A phenylalanine followed by two prolines marks the binding site on this target, a Rieske domain-containing protein from Pseudomonadota. Around it lie nonpolar side chains, histidines, lysines and arginines. Every structure and outcome described here is a computed prediction, and none comes from an experiment.

The target sequence is: MAIHDAGKADELAIGERKLLKLNGEKILLFRLESGYHAVQANCTHLMMPLKKGKLLDGKTLQCPIHRAEFDVASGEVIKWANFPPGIQALNIVRKEKCLKTYAVSVEDGQLSVEV

The starting design, a 94-residue minibinder, is: SARAMRRILRRLKREEKRRLRRAARRFNARANGEPVVEEEEGDEEEEDERLVDYMAGYNEYIDAGGPADPREVREIIFNLLMLDIFQILIILLQ

Structure prediction before any mutation:
């Protein structure tokens, strides 16, 4: 595990995100009202990118393809893949899995992510 | 606008069909124990990004109550489900 510079804290407004590539991993860094949080950038369902996903209620990330929902702060599954209709049969072989989260710290206006 | 959104739907359908052809080739190669021809490799991540971009546009249009041809919507949904089926089958063959 290593600490990586993730840019300046004031570059993100609340509700904004940015995509980082750190140590070969793609990471989405969010600024929420609760603070800064980082999650893996690909959905655990079928690995589709999450960067264009809606941020519901300022805290829940929805996959734009399969509509799986994850709590950004904890990575926990709020709602599993439910689109397109019929996907439920395929979910038998793709069980719920939380997003990987990464520790984020802010010091002197600088963001750091532990990968 | 309706015209701009029809362009997005056309691009989404085209991208789905392109990905279906690739998925079928990969599945058939694995099912037959043959090596996957990697001439188009290296861009799968970019293809996923394009699909997400088009799907986000589709979602926005539908969420706003935009009119859509039911046949076109069914085609998009069917193709997406077929892509998911191929992806699952490929995983199961590994």
């Amino acid at each position: 595990m290593a600490i990586h510079d993730a840019g300046k804290a004031d570059e993100l407004a609340i509700g904004e995100r940015k995509l980082l590539k750190l140590n070969g991993e793609k990471i989405l860094l969010f600024r929420l009202e609760s603070g800064y949080h980082a999650v893996q950038a690909n959905c655990t369902h079928l690995m589709m990118p999450l960067k264009k996903g809606k941020l519901l209620d300022g805290k829940t990330l929805q996959c734009p393809i399969h509509r799986a929902e994850f709590d950004v702060a904890s990575g926990e599954v709020i709602k599993w893949a439910n689109f397109p209709p019929g996907i439920q049969a395929l979910n038998i072989v793709r069980k719920e899995k939380c997003l990987k989260t990464y520790a984020v710290s802010v010091e002197d206006g600088q963001l750091s992510v532990e990968v | 606008s309706a015209r701009a959104m029809r362009r997005i739907l056309r691009r989404l359908k085209r991208e789905e069909k392109r990905r279906l052809r690739r998925a079928a080739r990969r599945f058939n190669a694995r099912a037959n124990g043959e090596p996957v021809v990697e001439e188009e490799e290296g861009d799968e991540e970019e293809e996923d990004e394009r699909l997400v971009d088009y799907m986000a546009g589709y979602n926005e249009y539908i969420d706003a109550g935009g009119p859509a041809d039911p046949r076109e919507v069914r085609e998009i949904i069917f193709n997406l489900l077929m892509l998911d089926i191929f992806q699952i089958l490929i995983i199961l063959l590994q």

The binder's second helix runs along target M48, P49, P64 and I65 and pairs acidic side chains with nearby lysines. Its third helix crosses that phenylalanine, F83, and continues toward target L90, V93 and R94. Each variant is made from the current lead, initially the starting design, and compared with it. All substitutions are in the binder.

The first variant carries I91E, at a third-helix position where isoleucine only grazes target L46. It comes out ahead in the prediction and becomes the current lead. The glutamate forms a salt bridge with target R94, which probably turns an underused position into a favorable charge pair.

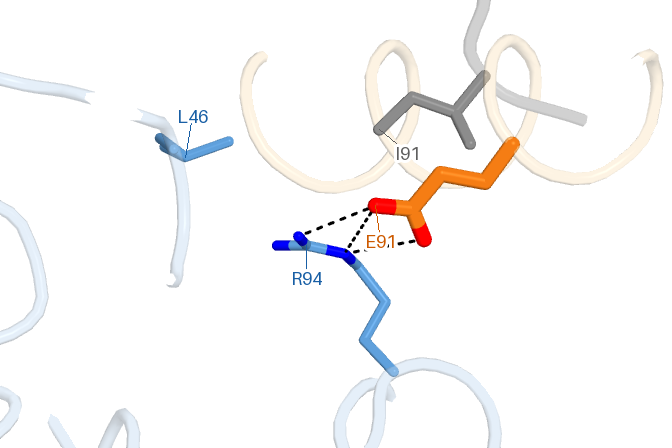
I91E is shown with the old side chain in gray, the new one in orange and target L46 and R94 in blue. Only one of the repeated predictions is pictured each time, with dashes for its possible hydrogen bonds; some don't hold up in repeat predictions, and the text doesn't count them.

The next variant combines E45Q, D48V and L80S. In the second helix, E45 pairs with target K26 and D48 rests against target M48 and P49; in the third, L80 nestles among target I65, H66, F83 and P84. The combination is predicted to impair binding severely. No reliable bound arrangement emerges, so the loss of charge and the loss of nonpolar bulk both remain possible causes.

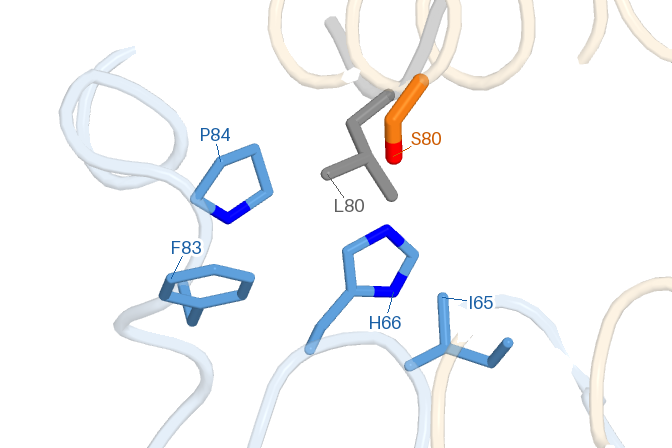
L80S is shown with target I65, H66, F83 and P84.

E91W puts tryptophan in place of the glutamate paired with target R94. The substitution is expected to hurt greatly. Tryptophan finds no lasting partner on the target. Since glutamate also outperforms isoleucine, this position appears to reward negative charge over hydrophobic surface.

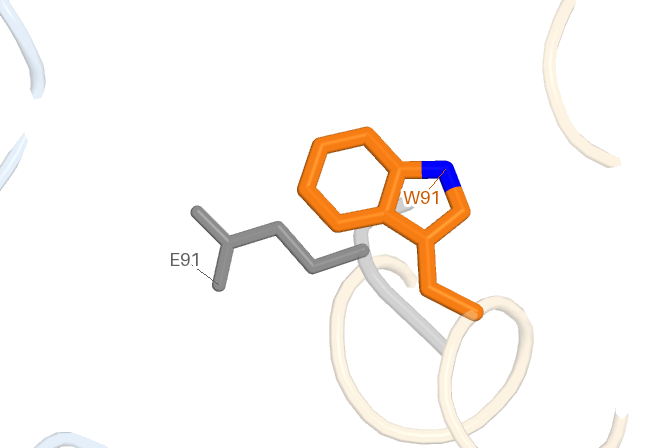
E91W is shown with the old binder laid onto the new pose and no target residue near enough to draw.

Another variant joins E45Q with Q87H and I88V. E45 is the partner of target K26, while in the third helix Q87 touches target L46 and R94, and I88 meets target L90, V93 and R94. This variant comes out far behind in the prediction. The K26 salt bridge disappears, histidine keeps only L46, and valine keeps only L90. Any of these losses could contribute.

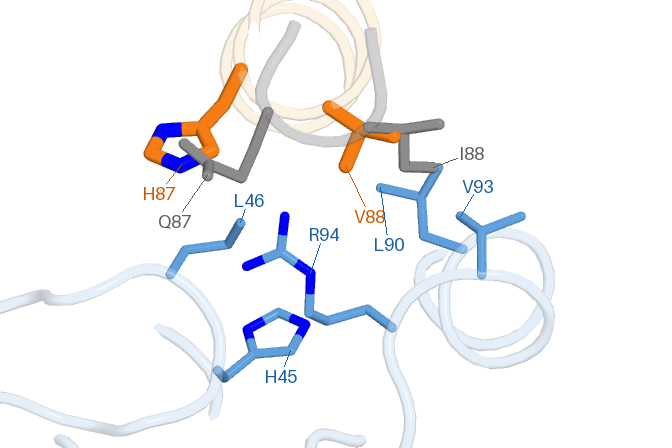
I88V and Q87H appear with target H45, L46, L90, V93 and R94.

I77E, L80F and I85N all fall in the third helix, where I77 leans on target P84, L80 sits in the patch around target F83, and I85 brushes target L90. Together they are expected to hurt badly. The new side chains keep the same neighbors, but position 80 loses its backbone hydrogen bond to target H66, and the second helix loses some contact with target P64 and I65. The bulkier phenylalanine may disturb the fit, though the added polarity could also matter.

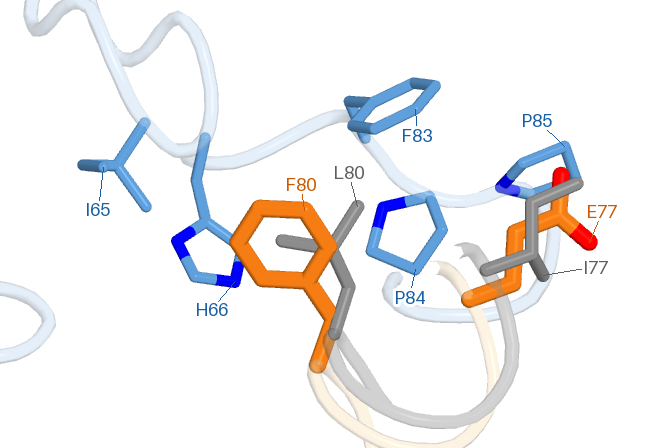
L80F and I77E appear with target I65, H66, F83, P84 and P85.

I88F places an aromatic ring where isoleucine lies against target L90, V93 and R94. It is predicted to impair binding. Phenylalanine retains V93 and R94 but misses L90, suggesting that a flat ring fits this surface less well than a compact, branched side chain.

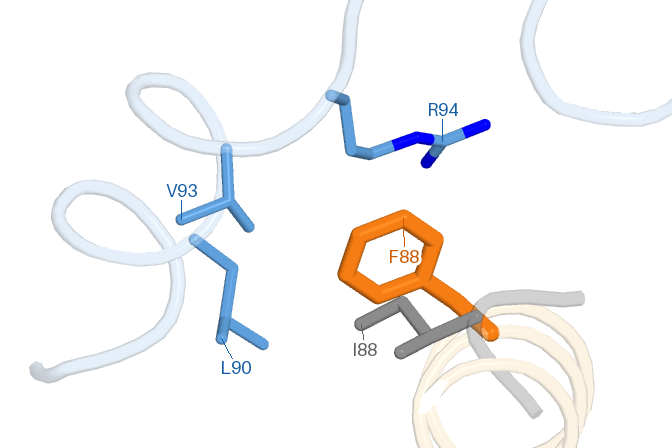
I88F is shown beside target L90, V93 and R94.

L81F introduces the same ring earlier in the third helix, where leucine contacts target P84 and I87. The substitution is predicted to improve binding, and it joins I91E in the current lead. Phenylalanine keeps both neighbors and also reaches target G86. Glycine has no side chain, so it plausibly leaves a stretch of backbone on which a ring can rest.

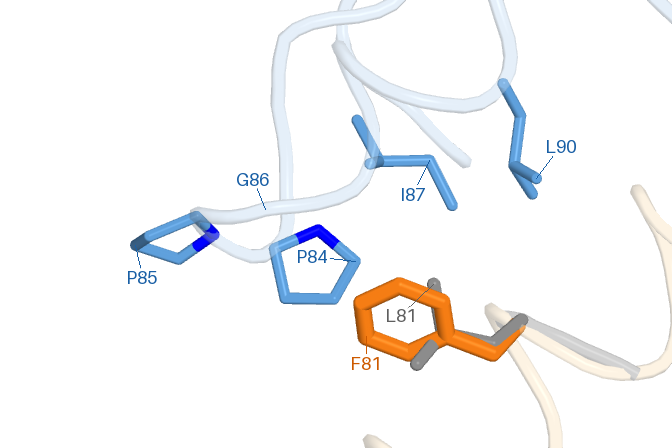
L81F is shown with target P84, P85, G86, I87 and L90.

Q87A trims the glutamine that lies between target L46 and R94. In the prediction, the variant falls far behind. Alanine makes no steady contact, and binder L80 loses its backbone hydrogen bond to target H66. The reach of glutamine seems to help seat the third helix.

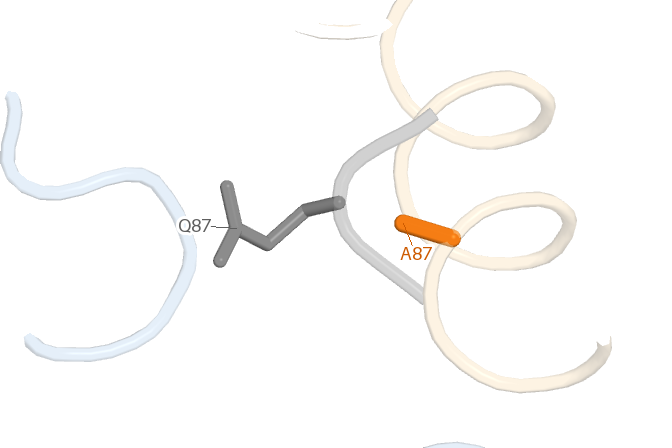
Q87A is shown with the old binder laid onto the new pose and no target residue within drawing range.

D84P replaces a third-helix aspartate that hydrogen-bonds to target H45, touches target L90 and forms a salt bridge with target R94. This is expected to hurt a great deal. The binder adopts a different pose, with the proline against target L46 and L90. Proline cannot supply the carboxylate's polar interactions and tends to distort helices, and both effects probably count.

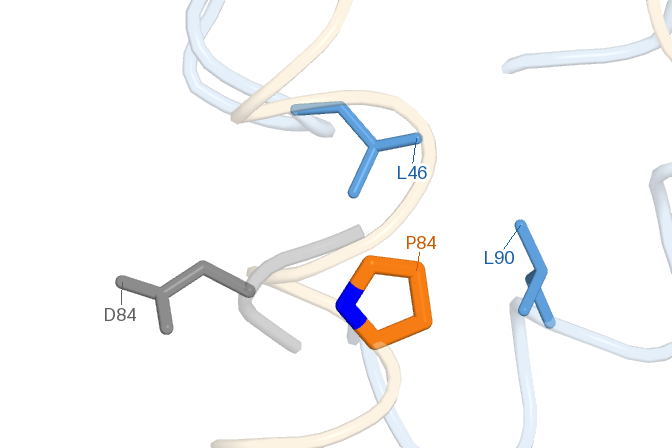
D84P appears with target L46 and L90, the old binder laid onto the new pose.

I77Q, F81W and I88T come next as a group. Binder I77 touches target P84, F81 covers target P84, G86 and I87, and I88 meets target L90, V93 and R94. The variant comes out far behind in the prediction. The pose shifts: tryptophan moves toward target H45, L90 and N91, glutamine hydrogen-bonds to the backbone of target I65, and threonine only skims V93 and R94. Binder L80 also leaves target I65 and H66. An oversized ring could drive this rearrangement, but its effect is not isolated.

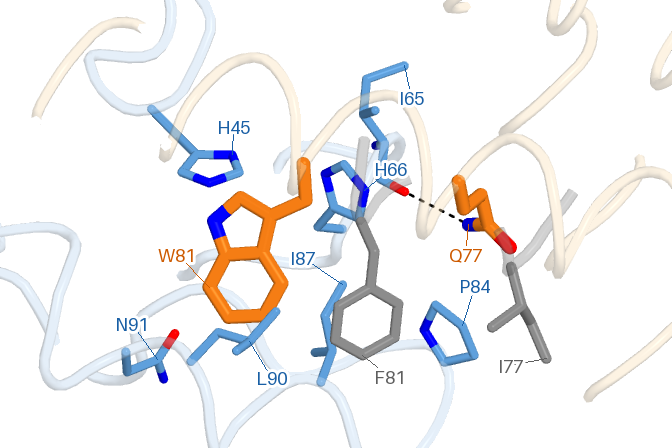
F81W and I77Q appear with target H45, I65, H66, P84, I87, L90 and N91, the old binder laid onto the new pose.

L80A shortens the leucine surrounded by target I65, H66, F83 and P84. It is predicted to impair binding sharply. The backbone hydrogen bond to H66 survives, but alanine rests against P84 alone, which points to the leucine's nonpolar bulk as important in its own right.

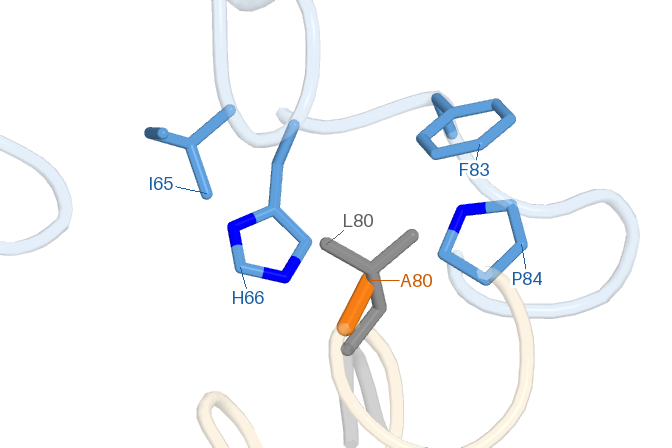
L80A is shown among target I65, H66, F83 and P84.

E45F exchanges the second-helix glutamate paired with target K26 for phenylalanine. The prediction puts this variant far behind. The ring still touches the lysine but cannot complement its charge, so the salt bridge is probably what makes this position useful.

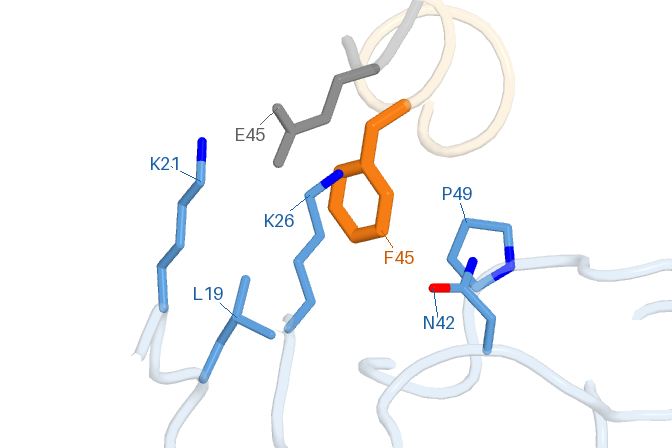
E45F is shown with target L19, K21, K26, N42 and P49.

One helical turn along, E49Y alters a glutamate that lies against target P49. The substitution is expected to hurt considerably. Tyrosine keeps P49 and adds target K51, while binder L51 and L80 lose target I65 and binder M55 loses target P64. Accommodating the ring may loosen the middle of the interface, and removing an acid near lysines may add to the cost.

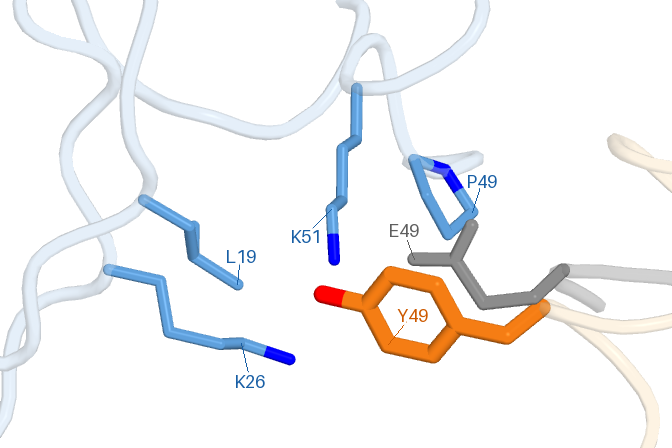
E49Y is shown with target L19, K26, P49 and K51.

V52A is then combined with F81W and I88T. In the second helix, V52 contacts target M48, P49, P64 and I65; binder F81 lies over target P84, G86 and I87, and I88 over target L90, V93 and R94. The set is predicted to impair binding greatly. No dependable pose is found, leaving no contacts from which to explain the result.

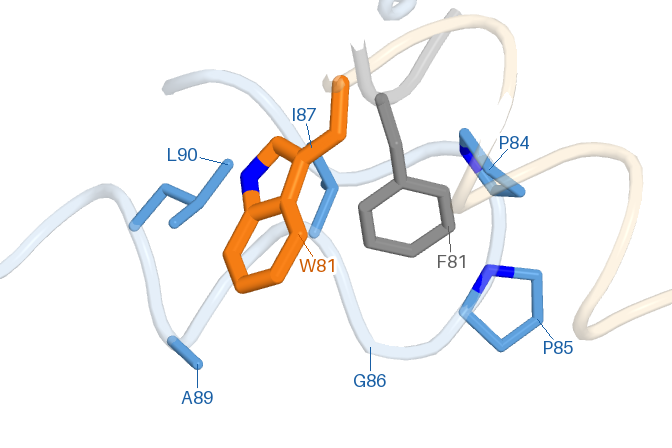
F81W appears with target P84, P85, G86, I87, A89 and L90, the variant laid onto the earlier design's pose.

L80M offers a side chain of similar size in place of the leucine touching target I65, H66, F83 and P84. It comes out far behind in the prediction. Methionine keeps I65, F83 and P84 but loses H66, backbone hydrogen bond included, and binder D84 loses its bond to target H45. With alanine also faring poorly, the site appears to need leucine's branched shape as well as its size.

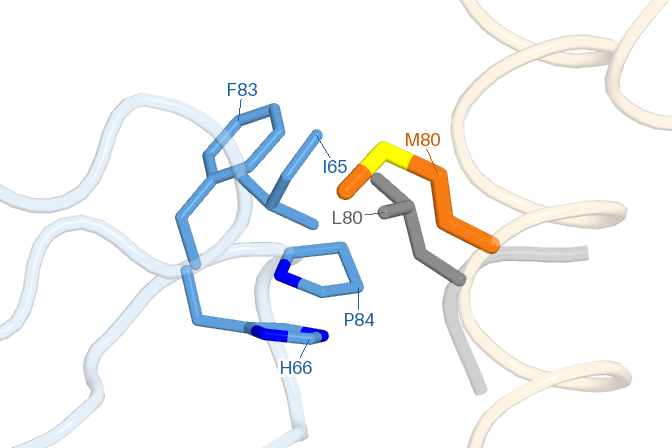
L80M is shown among target I65, H66, F83 and P84.

A further variant groups V52A, I77Q and I88T. The valine spans target M48, P49, P64 and I65, I77 touches target P84, and I88 meets target L90, V93 and R94. Together the substitutions are expected to help, and all three enter the current lead. Alanine keeps only P49, glutamine and threonine preserve their predecessors' neighbors, and binder D63 gains a salt bridge with target K54. Smaller side chains may let the helices settle differently, but no single substitution can be credited. Each appeared earlier in a poorly faring variant containing F81W, which casts suspicion on the tryptophan.

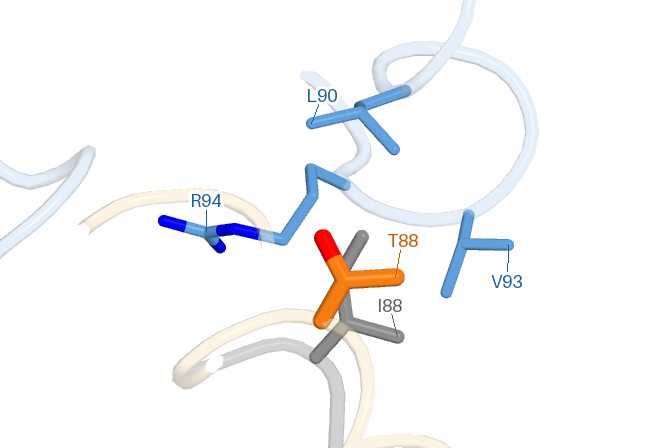
I88T is shown beside target L90, V93 and R94.

Q77N shortens the amide side chain resting on target P84. Predicted binding is essentially unchanged, and the current lead keeps glutamine. Asparagine still reaches P84, so exact length seems to matter little here.

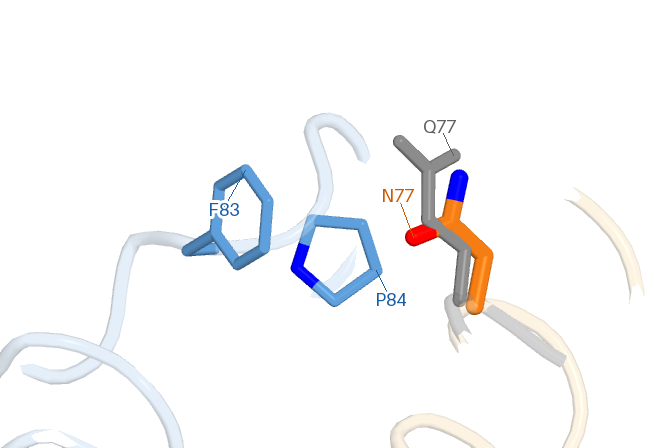
Q77N is shown beside target F83 and P84.

A52K puts a long, positive side chain where alanine touches target P49. The substitution is predicted to impair binding heavily. The new lysine contacts target P64 instead, and binder E49 also loses P49. A position that accepts valine or alanine may be too tight for lysine, and the target's nearby lysines may repel it.

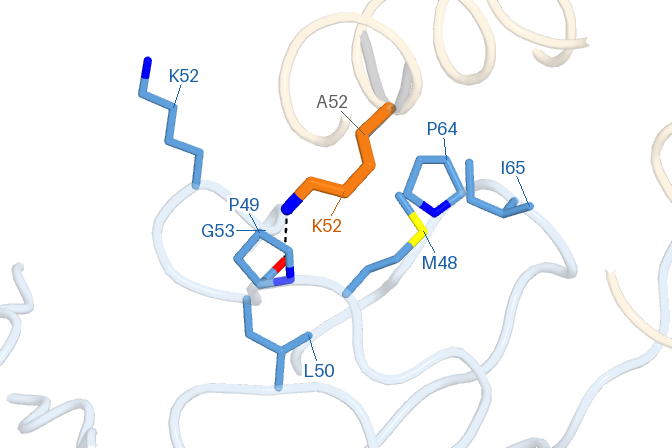
A52K appears with target M48, P49, K52, P64 and I65, the old binder laid onto the new pose.

The best design overall carries V52A, I77Q, L81F, I88T and I91E, and it comes out far ahead of the starting design in the prediction.

Its sequence is: SARAMRRILRRLKREEKRRLRRAARRFNARANGEPVVEEEEGDEEEEDERLADYMAGYNEYIDAGGPADPREVREIQFNLFMLDIFQTLIELLQ

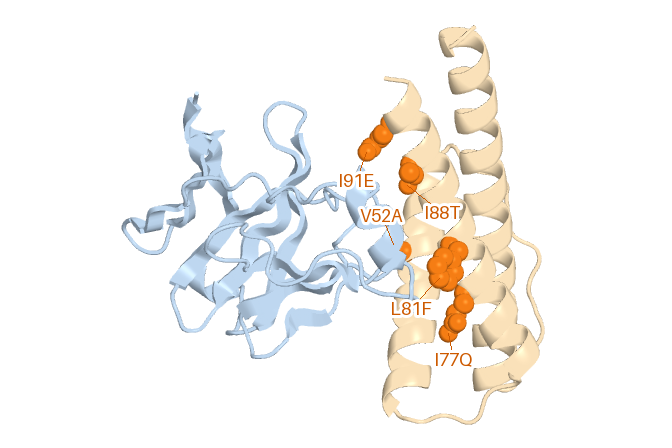
The whole final complex is shown with the target in pale blue, the binder in pale orange and the side chains that differ from the start as orange spheres.

Against this target, the predictions favor a closely fitted nonpolar center flanked by acidic side chains. At the center, binder position 80 prefers leucine against target I65, H66, F83 and P84, and position 81 prefers phenylalanine over target P84, G86 and I87. Further along the third helix, aspartate at 84 engages target H45 and R94, glutamine at 87 spans target L46 and R94, and glutamate at 91 pairs with that same arginine. On the second helix, glutamate at 45 is favored opposite target K26, and glutamate at 49 is preferred to tyrosine.

Other binder positions allow some choice: alanine or valine at 52, either amide at 77, and a branched threonine or isoleucine at 88. The predictions disfavor removing the paired acids, shrinking or reshaping the leucine at 80, trimming 87 to alanine, and introducing proline at 84 or lysine at 52. Added bulk is expected to help only where the surface suits it, so aromatic rings are best avoided at 45, 49, 88 and 91, as is, probably, tryptophan at 81.